# A nanobody against the helices of ribonuclease VapC

The starting design was a 117-residue nanobody modeled against a largely helical face of the bacterial ribonuclease VapC. Every structure described here was computed, and every binding outcome was predicted from those models rather than measured.

Target sequence: MIVVDSYGWIEYFADGPLSDKYQKYITNPEDILTPVIVVYEVYKKVKRERGEKAALVVLAHINQTNIVPLDETLAVKAADVALEFKLPMADAIVYATAIVKNCKVATSDPHFKKLPHVIFVE

Starting nanobody: QLQLVESGGGLVQAGGSMRLSCAASGSIDKYLMGWHRQAPGKQRELVAAILDDITVYDDSVKGRFTISRDNTKNTVYLQMNSLKVEDTAVYYCARYEPGSFEGALYWGQGTQVTVSS

Backbone model:
């Protein structure tokens, strides 16, 4: 099981410079945990830049993964990690999901680079 | 290899209704399924798509067409109401695949819908 952040999903779908590096973590969607905040961020960005039909195609791909809702337990954990590691709210929810589910985050976000439970993709 | 077979097309008067069916030879669960259409001399265009409970429609069919699915029968439906002559086309069922914004698609052979005035 692995968490992929919003940047990783966008990079993969847009065939960006790091797409090949993210592909090995995305090839088995049943092995991916996706915090619902990632669904929000990816859908919003794709809809803004490419329109509703493209956003639904992307949403369909992400919905083949294991969607993790933001419940009270996860929200409290996210608040704790945000305070401890000085993470923005969305990053803290992503990181807390990986901690609670005992897995890693694949990310290129510098906020995560030195943290445990992280696969830094560069 | 996934096979998609459309049925239910035919001739209908403007203002009428028609229901298309698409039988898949494999699972459609958790896949984005869609209906496309191709009018004479035009490119194939998306009409409607469904993923679980989430649907999208082309603006020209909103409020008139309804896409639905039955996962136990591996079947997708398109209920078309208030049909217009402009809806005349070959209608294709599709399954989207991961990997791009347009996706690699499996296509059916199509079913003709003709709306007479």
């Amino acid at each position: 099981m692995i968490v992929v952040d919003s940047y990783g999903w966008i990079e993969y779908f847009a065939d960006g410079p790091l797409s090949d590096k993210y592909q090995k973590y995305i090839t088995n969607p049943e092995d991916i945990l996706t915090p619902v905040i990632v669904v929000y961020e990816v859908y919003k960005k794709v809809k803004r830049e490419r329109g509703e039909k493209a956003a639904l195609v992307v949403l369909a791909h992400i919905n083949q993964t294991n969607i993790v809702p933001l419940d009270e337990t996860l929200a409290v954990k996210a608040a704790d990690v945000a305070l401890e590691f000085k993470l923005p709210m969305a990053d803290a929810i992503v990181y807390a999901t990986a901690i609670v589910k005992n897995c890693k985050v694949a990310t290129s976000d510098p906020h995560f680079k030195k943290l445990p439970h992280v696969i830094f993709v560069e | 290899q996934l096979q998609l077979v459309e049925s239910g097309g035919g001739l209908v008067q403007a203002g009428g209704s028609m229901r298309l069916s698409c039988a898949a030879s494999g699972s459609i669960d958790k896949y984005l399924m869609g209906w496309h259409r191709q009018a004479p001399g035009k490119q194939r265009e998306l009409v409607a798509a469904i993923l679980d409970d989430i649907t999208v429609y082309d603006d020209s069919v909103k409020g008139r067409f309804t896409i639905s699915r039955d996962n136990t029968k591996n079947t997708v439906y398109l209920q078309m109401n208030s049909l217009k002559v402009e809806d005349t086309a070959v209608y294709y069922c599709a399954r989207y695949e991961p990997g791009s914004f347009e996706g690699a698609l499996y296509w059916g052979q199509g079913t003709q819908v003709t709306v007479s005035s």

Residues are numbered sequentially along each chain, without an antibody numbering scheme. All mutations were made in the nanobody.

In CDR1, the K30 backbone hydrogen-bonded to target Q64, and L32 rested on target V57. Framework residue L46 lay against target K53, while L51, I54 and V56 of CDR2 together covered target E52, L56, L59 and A60. In CDR3, P98 and the E97 backbone met target H61, and F101 sat among target F13, V46, R50 and V58. This design served as the first lead.

## CDR1 along the target helix

The L32Y mutant ranked lower than the starting design. Leucine had made a nonpolar contact with target V57, but the tyrosine mutant could not be placed reliably. A poor fit of the larger ring was plausible, though unconfirmed.

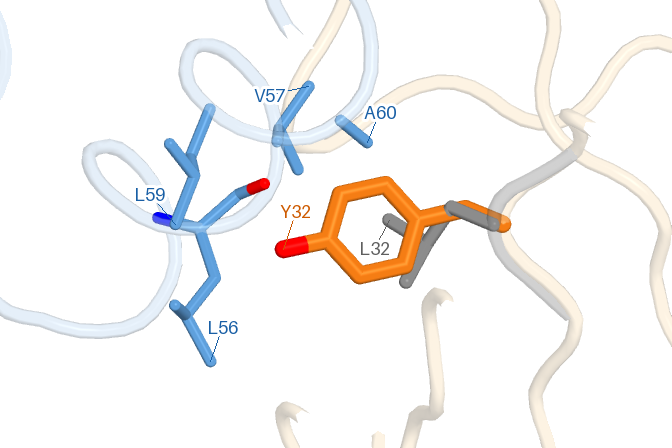
L32Y laid onto the earlier pose, with the old side chain in gray, the new one in orange, and target L56, V57, L59 and A60 in blue. Throughout, dashed lines are the polar contacts of just the one model drawn; the text goes by what most predictions agree on, which may be fewer bonds.

K30R left predicted affinity about the same. The backbone hydrogen bond to target Q64 gave way to a bond with the backbone of target N63, apparently an even trade. Lysine stayed.

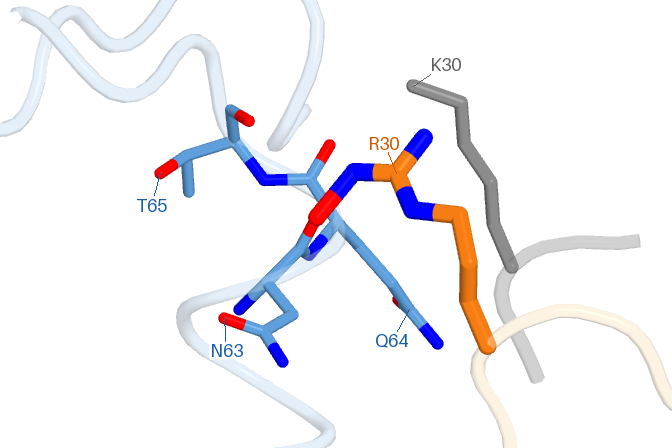
K30R beside target N63, Q64 and T65.

## CDR3 around target H61

S100L made no appreciable difference to computed binding. Serine had only grazed target V57 and H61, and leucine merely brushed the histidine, so its added hydrophobic surface seemed to go unused.

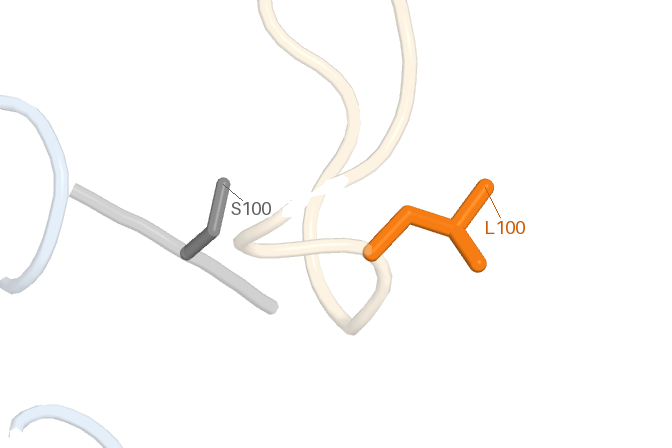
S100L, with the old binder laid onto the new pose and no target residue close enough to draw.

S100N also ranked level with the current lead. Asparagine can donate and accept hydrogen bonds, but it found no consistent partner on the target. Serine was retained.

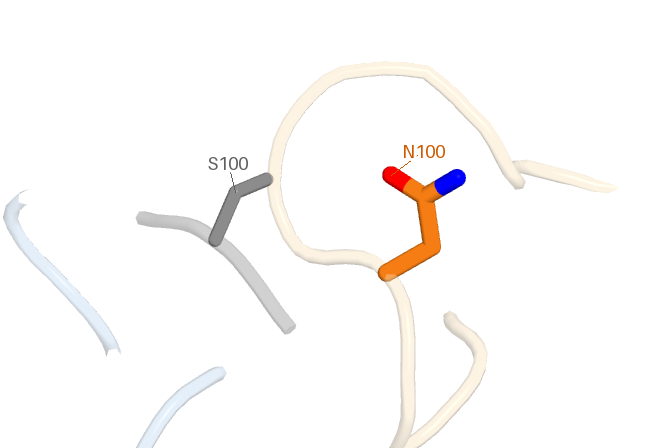
S100N, with the old binder superposed on the new pose and no target residue within drawing range.

P98Y was predicted to improve binding. Proline had leaned on target H61. Tyrosine kept that contact, reached target I26, P29 and Q64, and hydrogen-bonded to the I26 backbone. A broad ring with a polar tip probably suited this mixture of side-chain surface and exposed backbone. Elsewhere, binder L51 gained contact with target L56, while binder F101 left target R50 and picked up Y12 and H61. This mutant became the current lead.

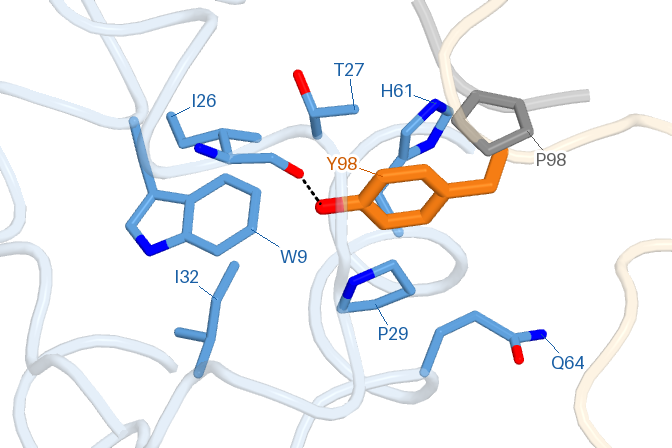
P98Y among target W9, I26, T27, P29, I32, H61 and Q64.

On that background, S100G underperformed in silico. The serine backbone had by now formed a hydrogen bond to target H61, whereas glycine only skimmed target F13, V57 and V58. Binder Y98 lost its bond to target I26 and its contact with P29. Binder F101 traded target Y12 for R50, and binder Y96 gained target K53. Glycine's flexibility may have let the whole loop shift.

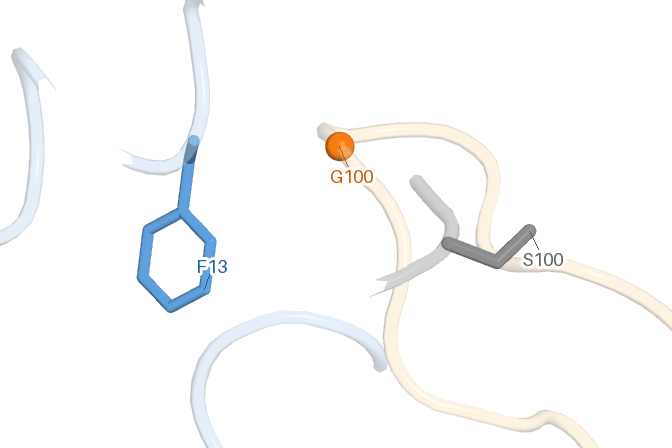
S100G near target F13, with the old binder laid onto the new pose.

With G99H, computed binding fell sharply. Glycine had bonded through its backbone to target H61, and the mutant yielded no trustworthy pose. The loop may have needed the close approach or unusual backbone angles that glycine allows.

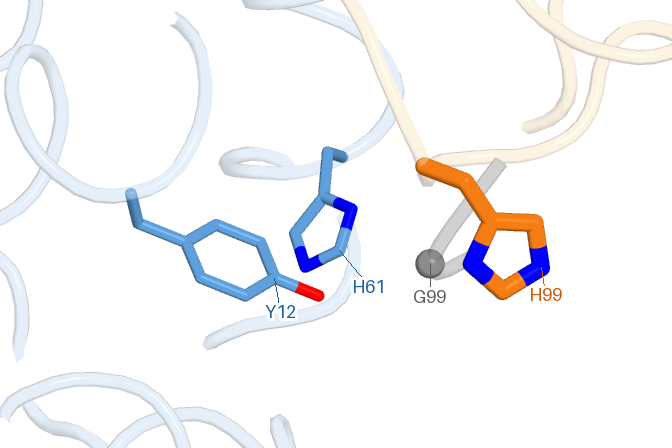
G99H beside target Y12 and H61.

## Toward the two ends of the target helix

K30N neither raised nor lowered predicted affinity appreciably, and it was not adopted. Asparagine preserved the hydrogen bond to target Q64. Because that bond came from the binder's backbone, the side chain probably mattered little.

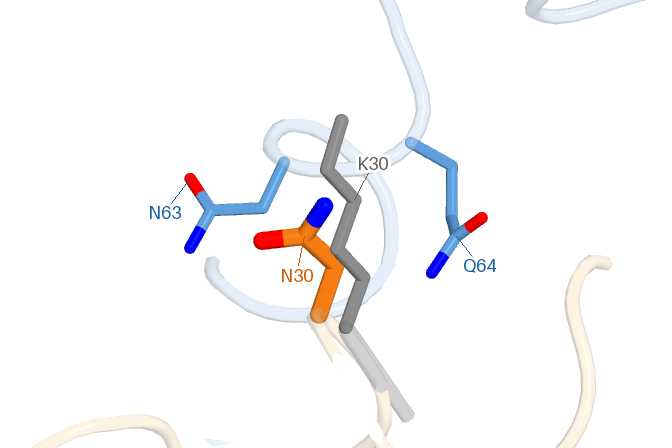
K30N next to target N63 and Q64.

Y96D ranked far below the current lead. Tyrosine had made only glancing contact with target K53, and although aspartate might have been expected to pair with that lysine, no dependable pose emerged. The contacts did not explain so large a loss; perhaps the ring supported the shape of CDR3.

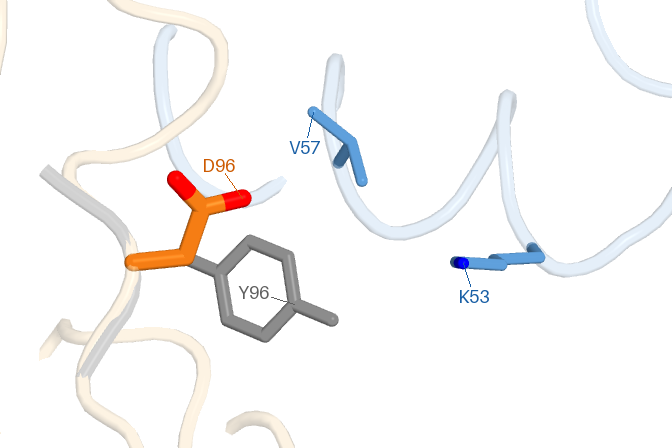
Y96D laid onto the earlier pose, near target K53 and V57.

## CDR2 and CDR1 around target L56

The V56L mutant outperformed the current lead in silico. Valine had touched target E52 and L56, and leucine held both while extending to target K53. Glutamate and lysine have hydrocarbon stems beneath their charged tips, which the longer side chain probably covered better. The current lead now carried P98Y and V56L.

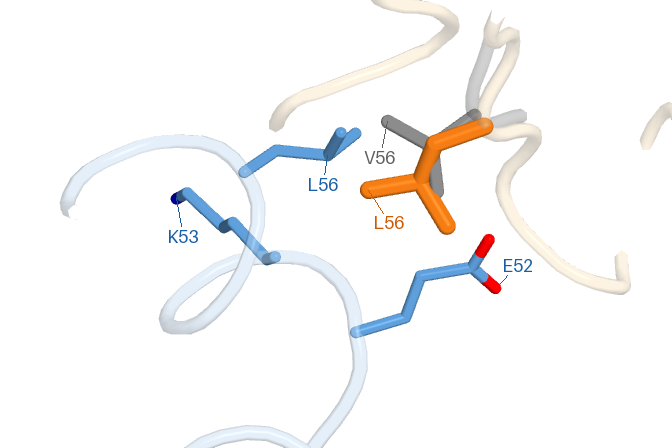
Binder mutation V56L against target E52, K53 and L56.

Predicted affinity was lower with L32Q. In the current lead, leucine lay across target L56 and V57, but glutamine kept only the first of these. A polar amide was likely a poor match for two aliphatic side chains.

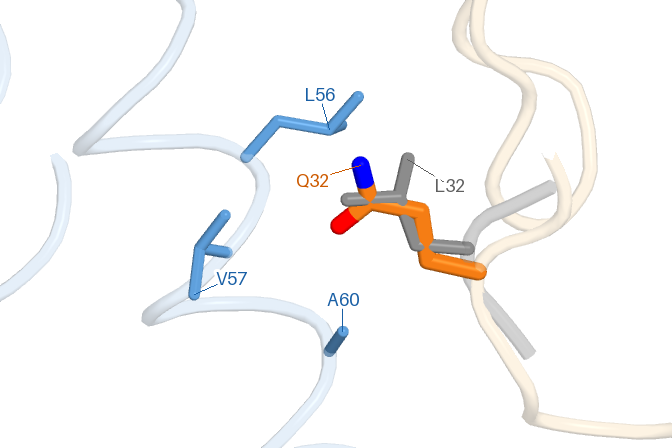
L32Q facing target L56, V57 and A60.

## The CDR3 backbone and the patch at target I26

G99V was predicted to impair binding. Glycine's backbone bond to target H61 disappeared, and valine made no lasting contact in its place. Hydrogen bonds from binder S100 to target H61 and from binder D52 to target N63 were also lost, as was the contact of binder L51 with target L56. Binder F101 gained target A14, V46 and R50, evidently without compensating. Together with G99H, this suggested that the loop had trouble accommodating a side chain here.

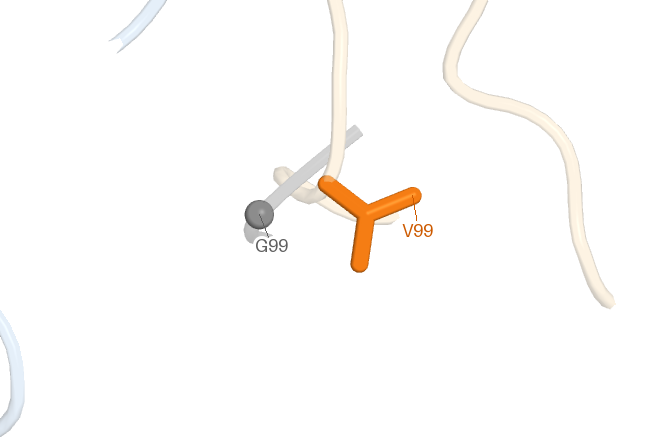
G99V, with the old binder laid onto the new pose and no target residue near enough to show.

Computed binding went down with Y98R. Arginine still lay against target H61 and Q64 and hydrogen-bonded to the latter, but it gave up tyrosine's contact with target P29 and its bond to the I26 backbone. Binder K30 and S100 lost their backbone bonds to the target, while binder F101 again picked up target A14, V46 and R50. A long, flexible polar side chain apparently could not replace the rigid ring.

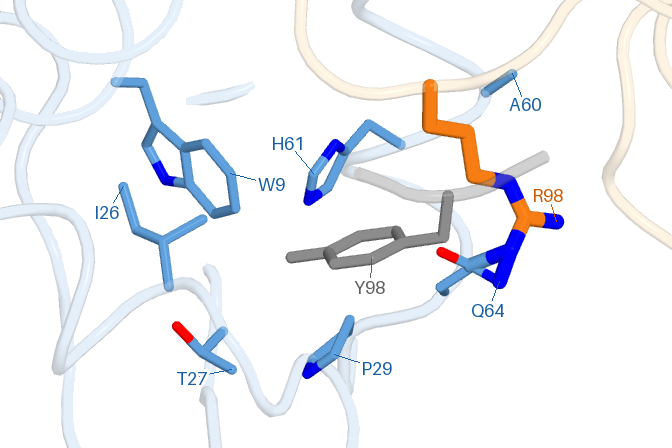
Y98R among target W9, I26, T27, P29, A60, H61 and Q64.

## CDR1 over target V57

L32F underperformed the current lead by a wide margin in silico. Phenylalanine kept leucine's contacts with target L56 and V57 and added A60, but binder L51 lost its contact with target L56. The ring may have crowded neighboring side chains, although the contacts alone hardly accounted for the size of the drop. Touching more target residues did not guarantee a better prediction.

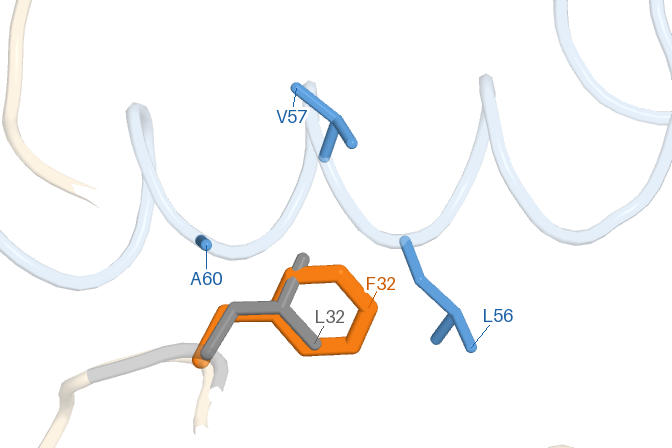
L32F against target L56, V57 and A60.

## CDR3 near target Y12 and F13

The double mutant carrying S100H and F101R had higher predicted affinity. Histidine gave up serine's backbone bond to target H61 and only brushed that residue and V57. Phenylalanine had contacted target Y12, F13, V57 and H61. Arginine kept the two aromatic partners Y12 and F13, formed a salt bridge with target D15, and hydrogen-bonded to target S19 and the Y12 backbone.

Arginine plausibly suited this site because it can lie against rings while its charged tip reaches nearby oxygens. Neither mutation was tested alone, however, so the gain belonged to the pair. Both entered the current lead.

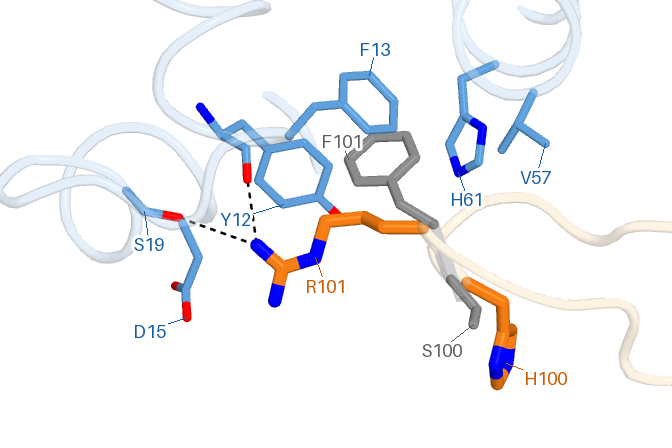
S100H and F101R with target Y12, F13, D15, S19, V57 and H61.

H100G ranked lower than the current lead. Where histidine had scarcely met the target, glycine made a backbone hydrogen bond to target H61. Binder G99 also gained a bond to the backbone of target Y12, and binder R101 settled against target D15. These added contacts did not explain the decline. As with S100G, the cost of ordering a more flexible loop was a possible cause, and histidine stayed.

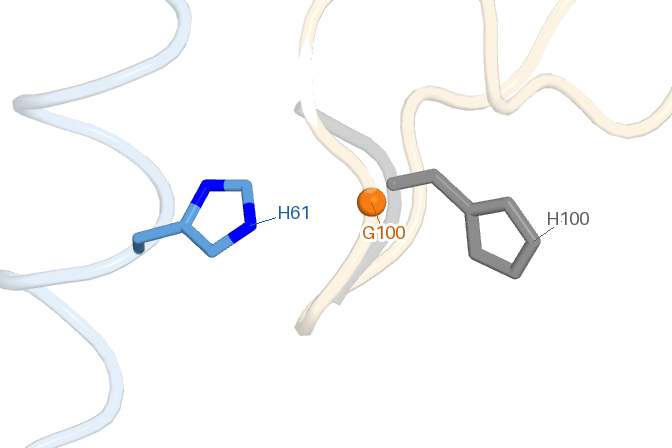
H100G beside target H61.

## The whole interface

The best design overall carried V56L, P98Y, S100H and F101R. It ranked far higher than the starting nanobody, and its interface was modeled with moderate confidence.

Final nanobody: QLQLVESGGGLVQAGGSMRLSCAASGSIDKYLMGWHRQAPGKQRELVAAILDDITLYDDSVKGRFTISRDNTKNTVYLQMNSLKVEDTAVYYCARYEYGHREGALYWGQGTQVTVSS

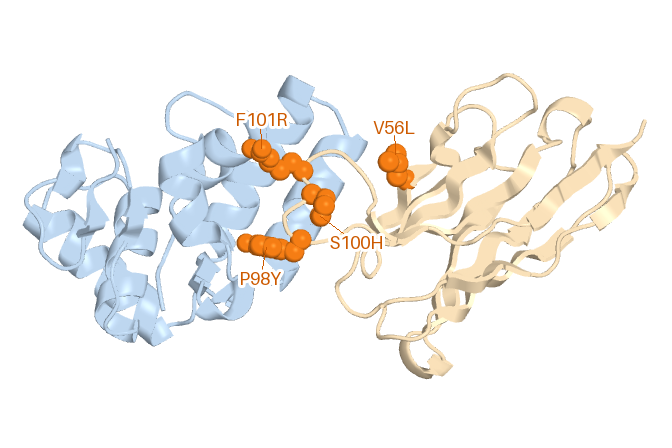
The final complex, with the target in pale blue, the binder in pale orange, and the side chains changed by V56L, P98Y, S100H and F101R as orange spheres.

The predictions favored aliphatic side chains along the target helix from E52 to A60, supplied by binder L32, L46, L51, I54 and L56. Leucine did better than valine at binder position 56, and better than glutamine or either aromatic replacement at position 32. Farther along, binder D52 and the backbone of K30 bonded to target N63 and Q64, respectively, and position 30 tolerated both polar substitutes.

In CDR3, the models preferred a tyrosine at 98 that spanned target H61 and Q64 and reached the I26 backbone, flanked by glycine at 99. They also favored arginine at 101, tested only with histidine at 100, against the aromatic and polar patch of target Y12, F13, D15 and S19.

The binder changes to avoid, by these predictions, were a ring or an amide at 32, aspartate in place of Y96, arginine at 98, histidine or valine at 99, and glycine at 100.